# Fitting a nanobody to a bacterial response regulatory domain

The target, a bacterial response regulatory domain-containing protein, offers a site where acidic, basic and nonpolar side chains lie close together across helices and a strand. A binder has to cover the greasy parts while compensating any polar group it takes away from water. All structures and binding outcomes here are computational estimates, and none has been measured.

Target sequence: MSKIYTVLLVDDDPDYLFHVAFYLRKAGFEVIAVESQAEAEQVIAKMKPDIAIFDLMMESDDSGFILCYKLKRKYPEVPVILATAVSRETGITFGLSGGQDRDWIRADLYLEKGVRPEQMELEIRKLLKI

Starting nanobody sequence: QVQLVESGGGSVQAGGSLRLSCAASGNTSSIKTMGWFRQGPGKEREGVASILPSIDVTYYTDSVKGRFTISQDNAKNTIYLQMNSLKPEDTAMYFCAGSRYRTLSHWPPEEVDYWGRGTQVTVSS

Residues are numbered sequentially along each chain, without an antibody numbering scheme. The nanobody's CDR2 loop lies against target E39, Q42, V43, K46 and M47. Its CDR3 loop pairs backbone to backbone with target A33 and reaches F18, R25, E35 and E39. Each mutant is made from the working design, meaning the best design so far, and compared with it. Mutations always belong to the binder.

1. T58V replaces a CDR2 threonine whose backbone hydrogen-bonds to target Q42. Relative to the working design, predicted binding is about unchanged, and T58 stays. Valine makes the same bond, as suits an interaction that uses the main chain. The two side chains are similar in shape, so the threonine hydroxyl seems to add little.

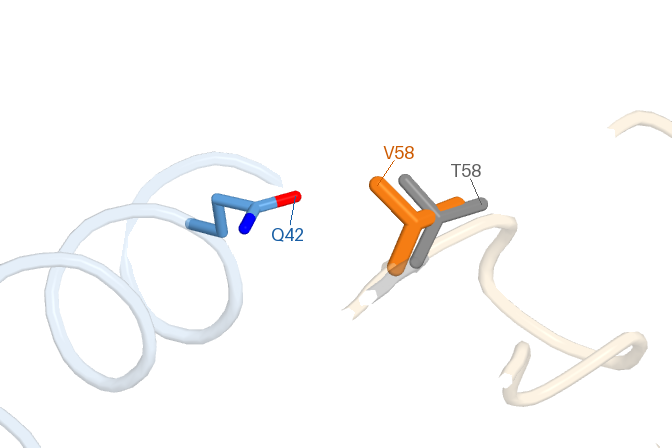
T58V beside target Q42, with the old side chain in gray, the new one in orange and the target in blue. These views use one predicted model apiece and draw its polar contacts as dashes; some don't hold up in repeat predictions, and the text doesn't count them.

2. R102V changes a CDR3 arginine that rests against target I32 and hydrogen-bonds through its backbone to target R25 and the backbone of A33. The mutant is predicted to bind more loosely than the working design and is dropped. It cannot be placed reliably on the target. Valine is short and branches next to the main chain, so it may lose arginine's reach while crowding the paired backbones.

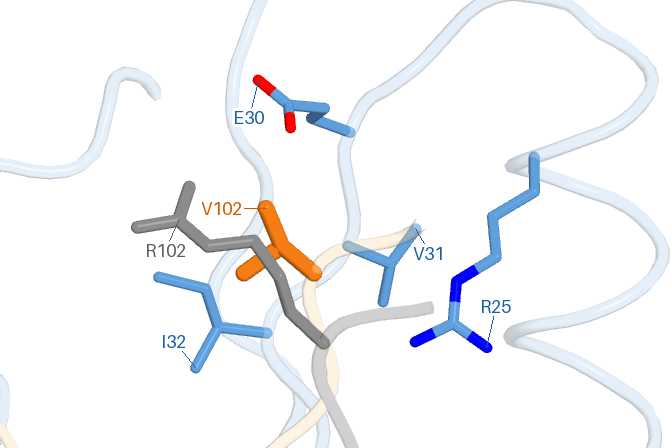
R102V with target R25, E30, V31 and I32.

3. Y101M replaces the CDR3 tyrosine that lies against target R25. Once it is made, the binder is expected to grip more loosely, so Y101 stays. The new contacts are uncertain. An aromatic ring can offer arginine a flat, electron-rich face, which flexible methionine may imitate poorly.

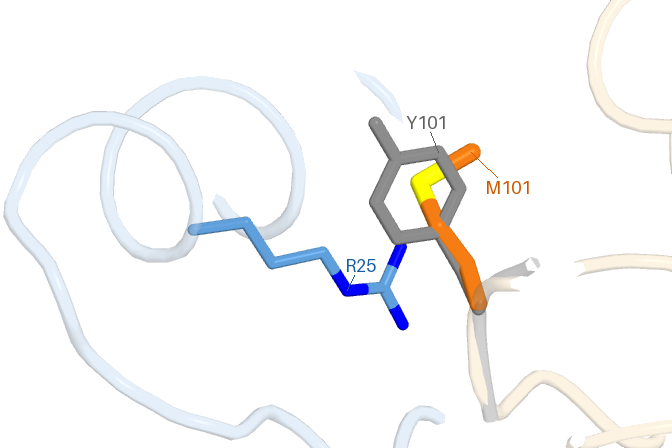
Y101M next to target R25.

4. S105K+H106Y alters two CDR3 residues that both touch and hydrogen-bond to target E35, with S105 also bonding to target E39. Set against the working design, the mutant is the weaker predicted binder and is discarded. No dependable binding geometry emerges. Lysine complements the glutamates in charge, but the larger side chains may disrupt closely fitted hydrogen bonds. Neither mutation can be blamed alone.

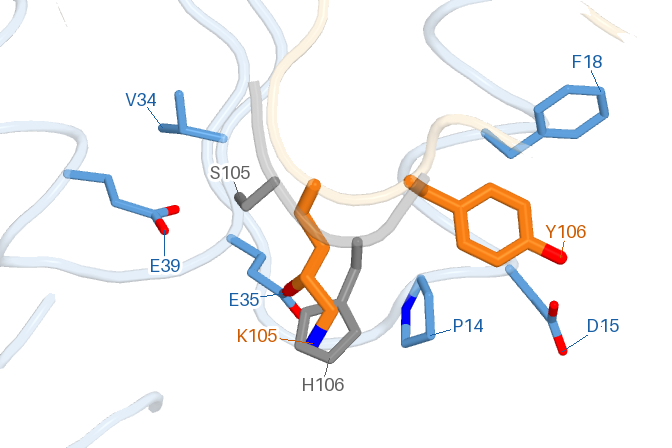
S105K+H106Y among target P14, D15, F18, V34, E35 and E39.

5. Y101G removes the side chain that leans on target R25. Predicted affinity decreases, and tyrosine is again retained. The model leaves the mutant's placement unresolved. Glycine may make the loop floppier, but the loss it shares with methionine is the ring, which suggests that R25 benefits from a suitable partner here.

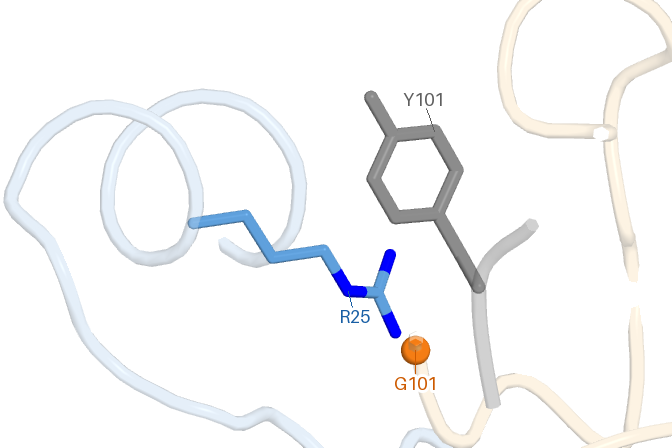
Y101G next to target R25.

6. Y59S shortens a CDR2 tyrosine that presses against target E39. Judged against the working design, the modelled hold is firmer, and Y59S is carried forward. Serine hydrogen-bonds to E39. A well-placed hydroxyl probably serves this carboxylate better than contact with a bulky ring does.

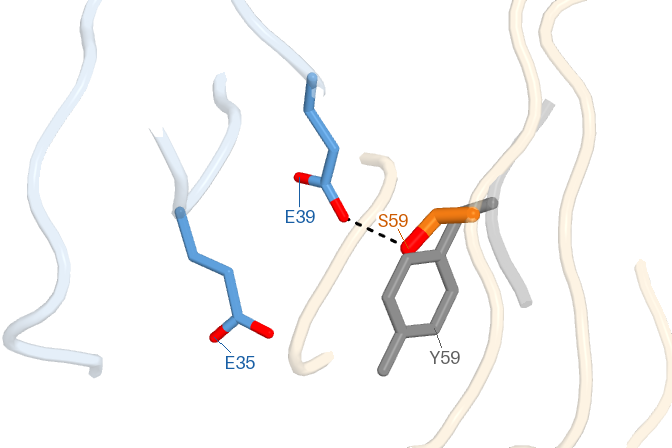
Y59S with target E35 and E39.

7. L52N puts an amide in place of a CDR2 leucine that only grazes target I32. Predicted binding deteriorates sharply, so L52 stays. There is no trustworthy model of the new interface, and so light a contact does not explain so large a loss. Leucine may shelter a nonpolar spot or help shape the binder's own loops.

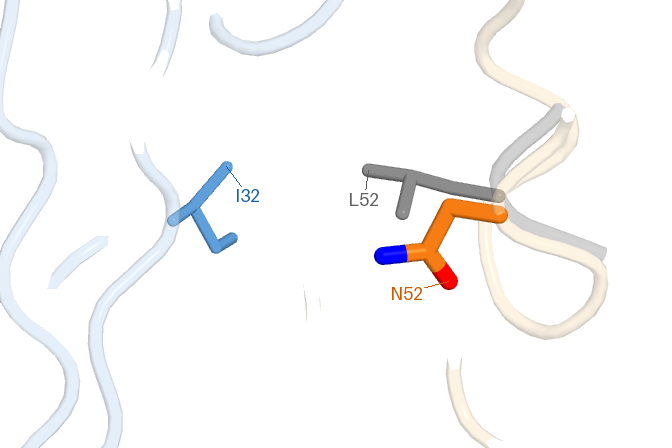
L52N beside target I32.

8. S59I+P108A replaces the serine bonded to target E39 and a CDR3 proline that sits against target F18. The mutant is predicted to be far looser than the working design and is set aside. Its contacts cannot be assigned. Isoleucine has no hydroxyl for E39, while alanine gives up proline's rigidity and some of its surface, so either change or both could be responsible.

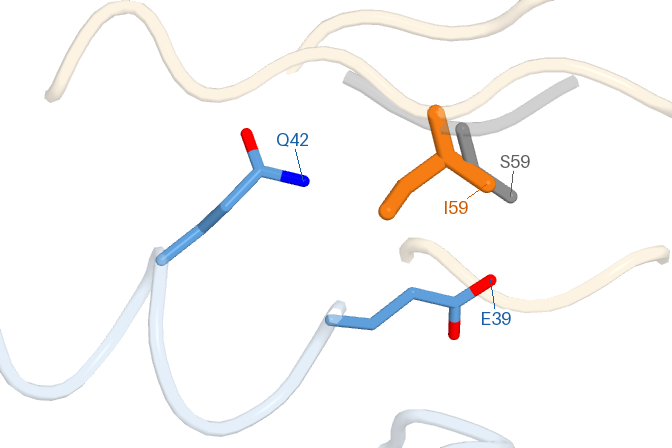
The S59I mutation with target E39 and Q42.

9. I55T+V57E changes two nonpolar CDR2 residues. I55 touches target V43, K46 and M47 and bonds to K46 through its backbone, while V57 touches target Q42 and V43. With both mutations made, the expected grip is much looser, and neither is kept. The complex is not modelled with confidence. Polar replacements probably cover V43 and M47 poorly, even with the positive K46 near the new glutamate.

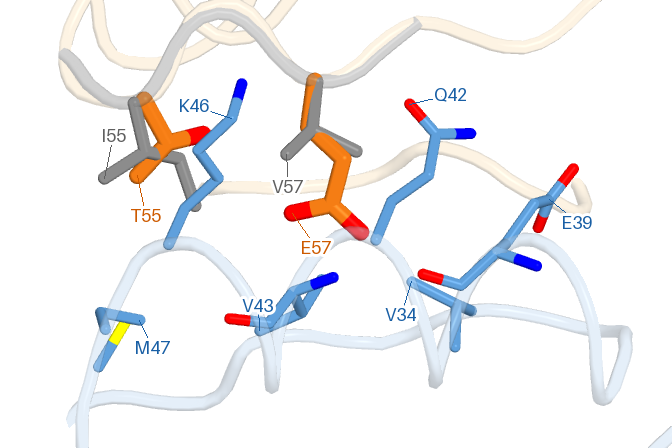
I55T+V57E laid onto the earlier design's pose, with target V34, E39, Q42, V43, K46 and M47.

10. P53T+R102G replaces a CDR2 proline with no lasting target contact and the arginine that meets target R25, I32 and A33. This mutant is predicted to bind tighter and becomes the working design. T53 has no consistent target partner either. G102 keeps only the backbone pairing with A33, while binder K32 gains a salt bridge to target E30. Removing arginine may make room for that bridge, though a change in CDR2 shape from P53T could also contribute.

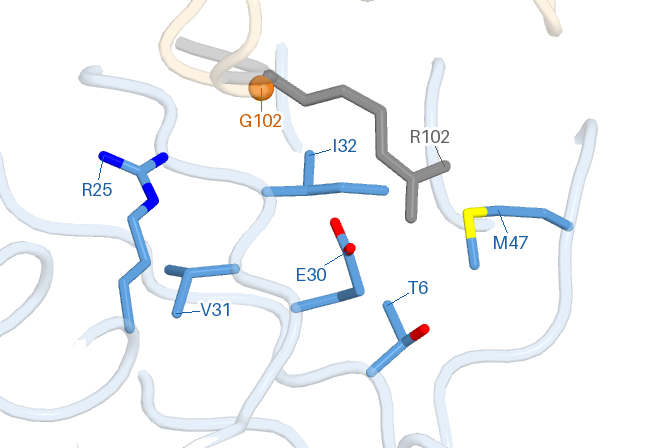
The R102G mutation with target T6, R25, E30, V31, I32 and M47.

11. G102L adds a nonpolar side chain to the glycine paired with target A33. Computed affinity decreases, and the mutation is dropped. Leucine keeps that pairing, touches target E30 and I32, and makes a backbone bond to target R25. However, binder K32 loses its bridge to E30, and binder T103 loses contact with A33. The extra packing probably cannot repay leaving a carboxylate beside a greasy group without its charged partner.

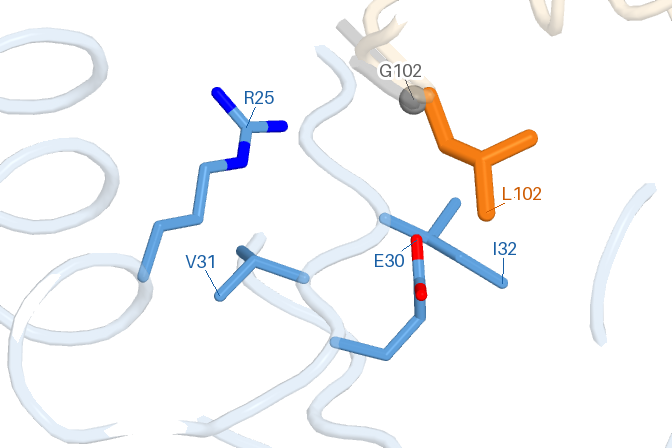
G102L with target R25, E30, V31 and I32.

12. G102K gives the same glycine, whose contact is the backbone bond to target A33, a long basic side chain. The predicted hold is firmer than the working design's, and G102K is adopted. Lysine preserves the pairing, lies along target E30 and I32, and takes over the E30 salt bridge from binder K32. Leucine touches these residues too, so the likely advantage is that lysine combines packing with a complementary charge.

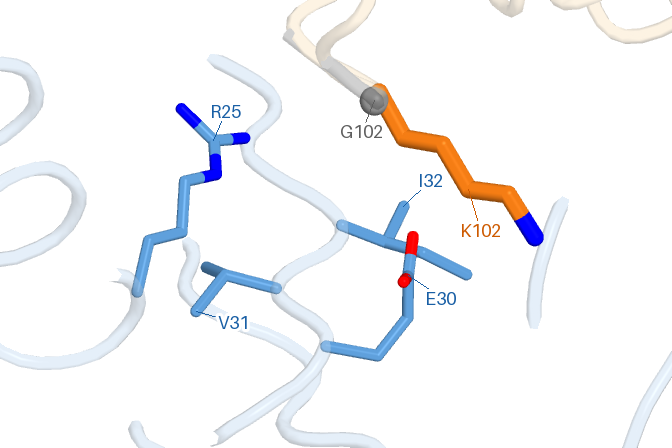
G102K with target R25, E30, V31 and I32.

13. D56N+Y101K changes the aspartate whose backbone bonds to target K46 and the tyrosine against target R25. Modelled binding deteriorates, and both original residues stay. The two contacts survive, although binder S59 no longer nestles against target E39. Electrostatics may be the cause, since the pair removes a negative charge near K46 and adds a positive one beside R25, but their effects cannot be separated.

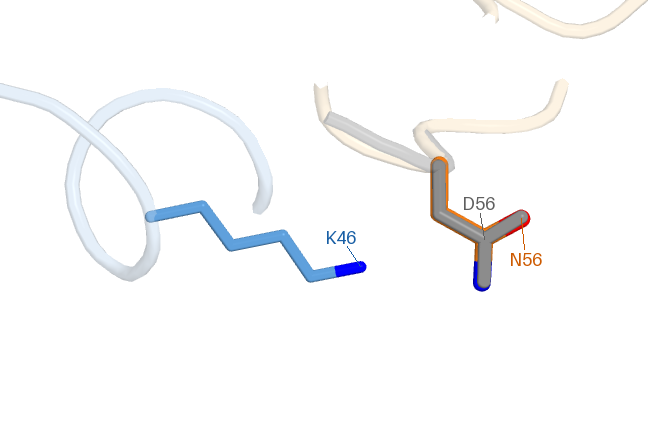
The D56N mutation beside target K46.

14. W107I replaces a CDR3 tryptophan that has no persistent contact with the target. The binder is predicted to be tighter, and W107I joins the working design. Isoleucine makes no regular target contact either, and binder S59 loses its packing against target E39 while keeping the hydrogen bond. The contacts do not explain the gain. A smaller side chain might let CDR3 settle more easily into its bound shape.

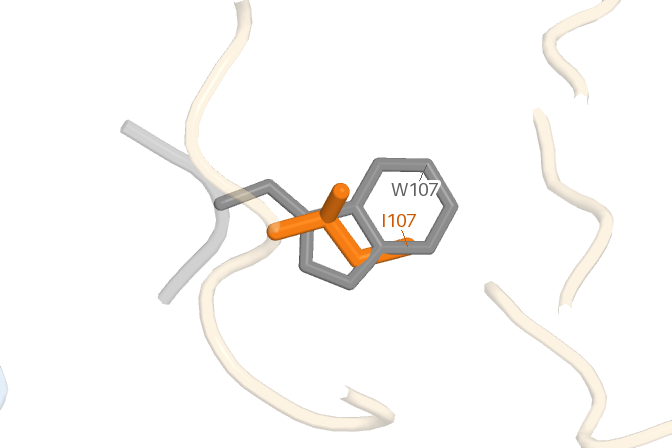
W107I, with no target residue close enough to be drawn.

15. I55K puts a charge where isoleucine covers target V43 and M47 and bonds through its backbone to target K46. Once this is made, the binder is expected to grip far more loosely, so I55 stays. Lysine keeps the backbone bond and touches K46 and M47, but no longer V43. Lost nonpolar cover, which may also affect the earlier threonine mutant, is probably compounded by repulsion from K46.

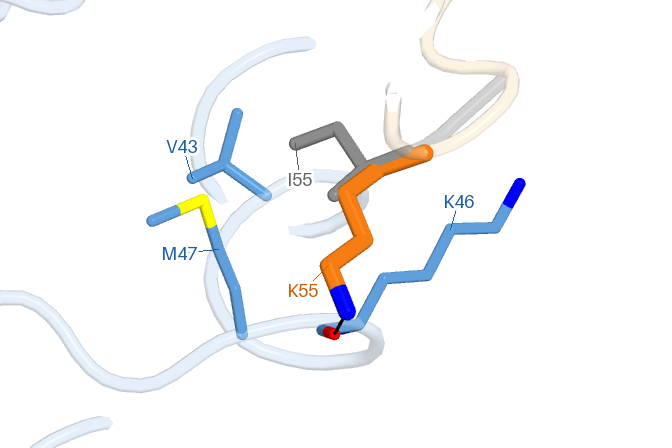
I55K with target V43, K46 and M47.

16. Y101D+S105D replaces the tyrosine against target R25 and the serine that touches target V34 and E35 and bonds to E39 and the E35 backbone. Mutant and working design are predicted to bind about equally, so the working design stands. D101 forms a salt bridge with R25, while D105 keeps the bond to the E35 backbone but brings its charge close to both glutamates. Binder K102 gains a backbone bond to R25, and binder L104 now touches E39. Meanwhile, binder I55 loses its bond to target K46, P108 its contact with target F18, and E111 its bridge to R25. Gains and losses plausibly cancel.

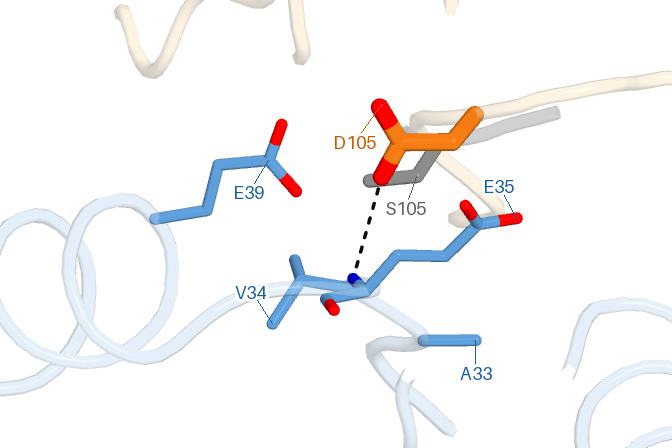
The S105D mutation with target A33, V34, E35 and E39.

17. K102V removes the lysine that bridges to target E30, lies on I32 and pairs with the A33 backbone. Predicted affinity falls steeply, and K102 is retained. As with the earlier valine here, no reliable bound arrangement is found. Losing the salt bridge may matter, but glycine is tolerated without any charge, so valine's branching near the backbone is probably a liability too.

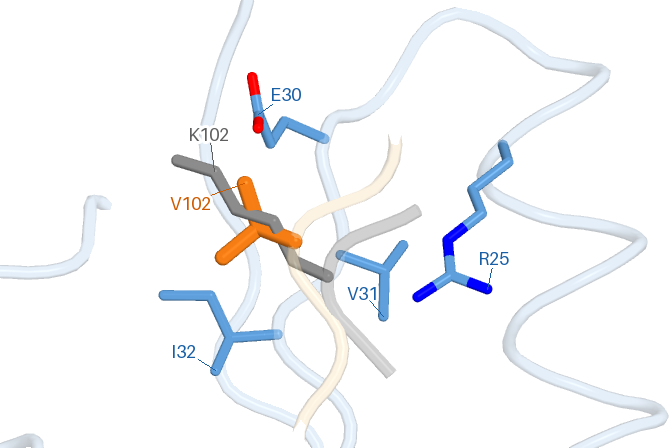
K102V with target R25, E30, V31 and I32.

18. L52E+T58A changes the leucine now resting on target I32 and the threonine whose backbone bonds to target Q42. Against the working design, the computed hold is far looser, and the pair is rejected. The new contacts remain unknown. Placing a charge against I32 is the likelier cause, given the earlier response to L52N and the tolerance of T58V, but an effect of T58A cannot be excluded.

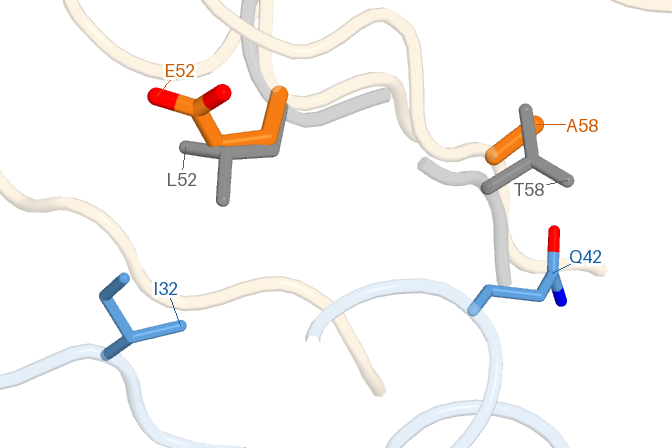
L52E+T58A with target I32 and Q42.

The best design overall is mutant 14, which differs from the start by P53T+Y59S+R102K+W107I. It is predicted to bind far better than the starting nanobody, and its interface is modelled with confidence.

Final sequence: QVQLVESGGGSVQAGGSLRLSCAASGNTSSIKTMGWFRQGPGKEREGVASILTSIDVTSYTDSVKGRFTISQDNAKNTIYLQMNSLKPEDTAMYFCAGSRYKTLSHIPPEEVDYWGRGTQVTVSS

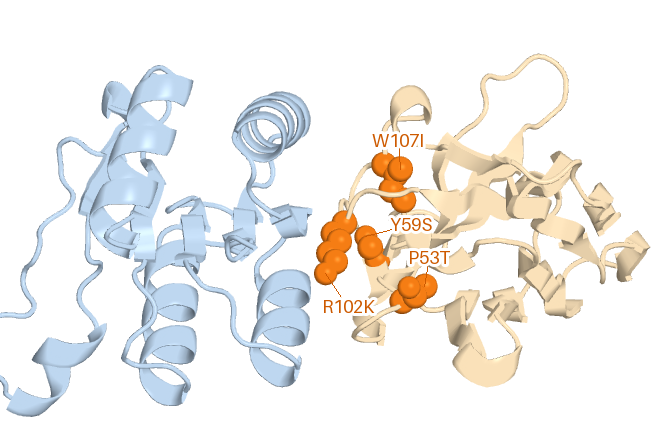
The whole final complex, with the target in pale blue, the binder in pale orange and the side chains that differ from the start as orange spheres.

The predictions favor a binder that pairs the backbone of positions 102 and 104 with target A33 and matches the surrounding chemistry side chain by side chain. At 102, lysine does best, covering target I32 while reaching E30, whereas leucine and especially valine fare poorly. Tyrosine at 101 suits target R25, and aspartate may be an alternative, though it is seen only in a pair. Binder S105 and H106 supply hydrogen bonds around target E35, and P108 and E111 cover target F18. Isoleucine is preferred to tryptophan at 107, for reasons the contacts do not reveal.

In CDR2, the predictions favor nonpolar side chains at 52, 55 and 57, facing target I32, V43 and M47, and a small hydrogen-bond donor at 59 for target E39. Position 58 works through its backbone and accepts threonine or valine. The changes to avoid are polar or charged replacements at the nonpolar CDR2 positions and, more tentatively, bulky groups at 59 and 105 or positive charge beside target R25 and K46.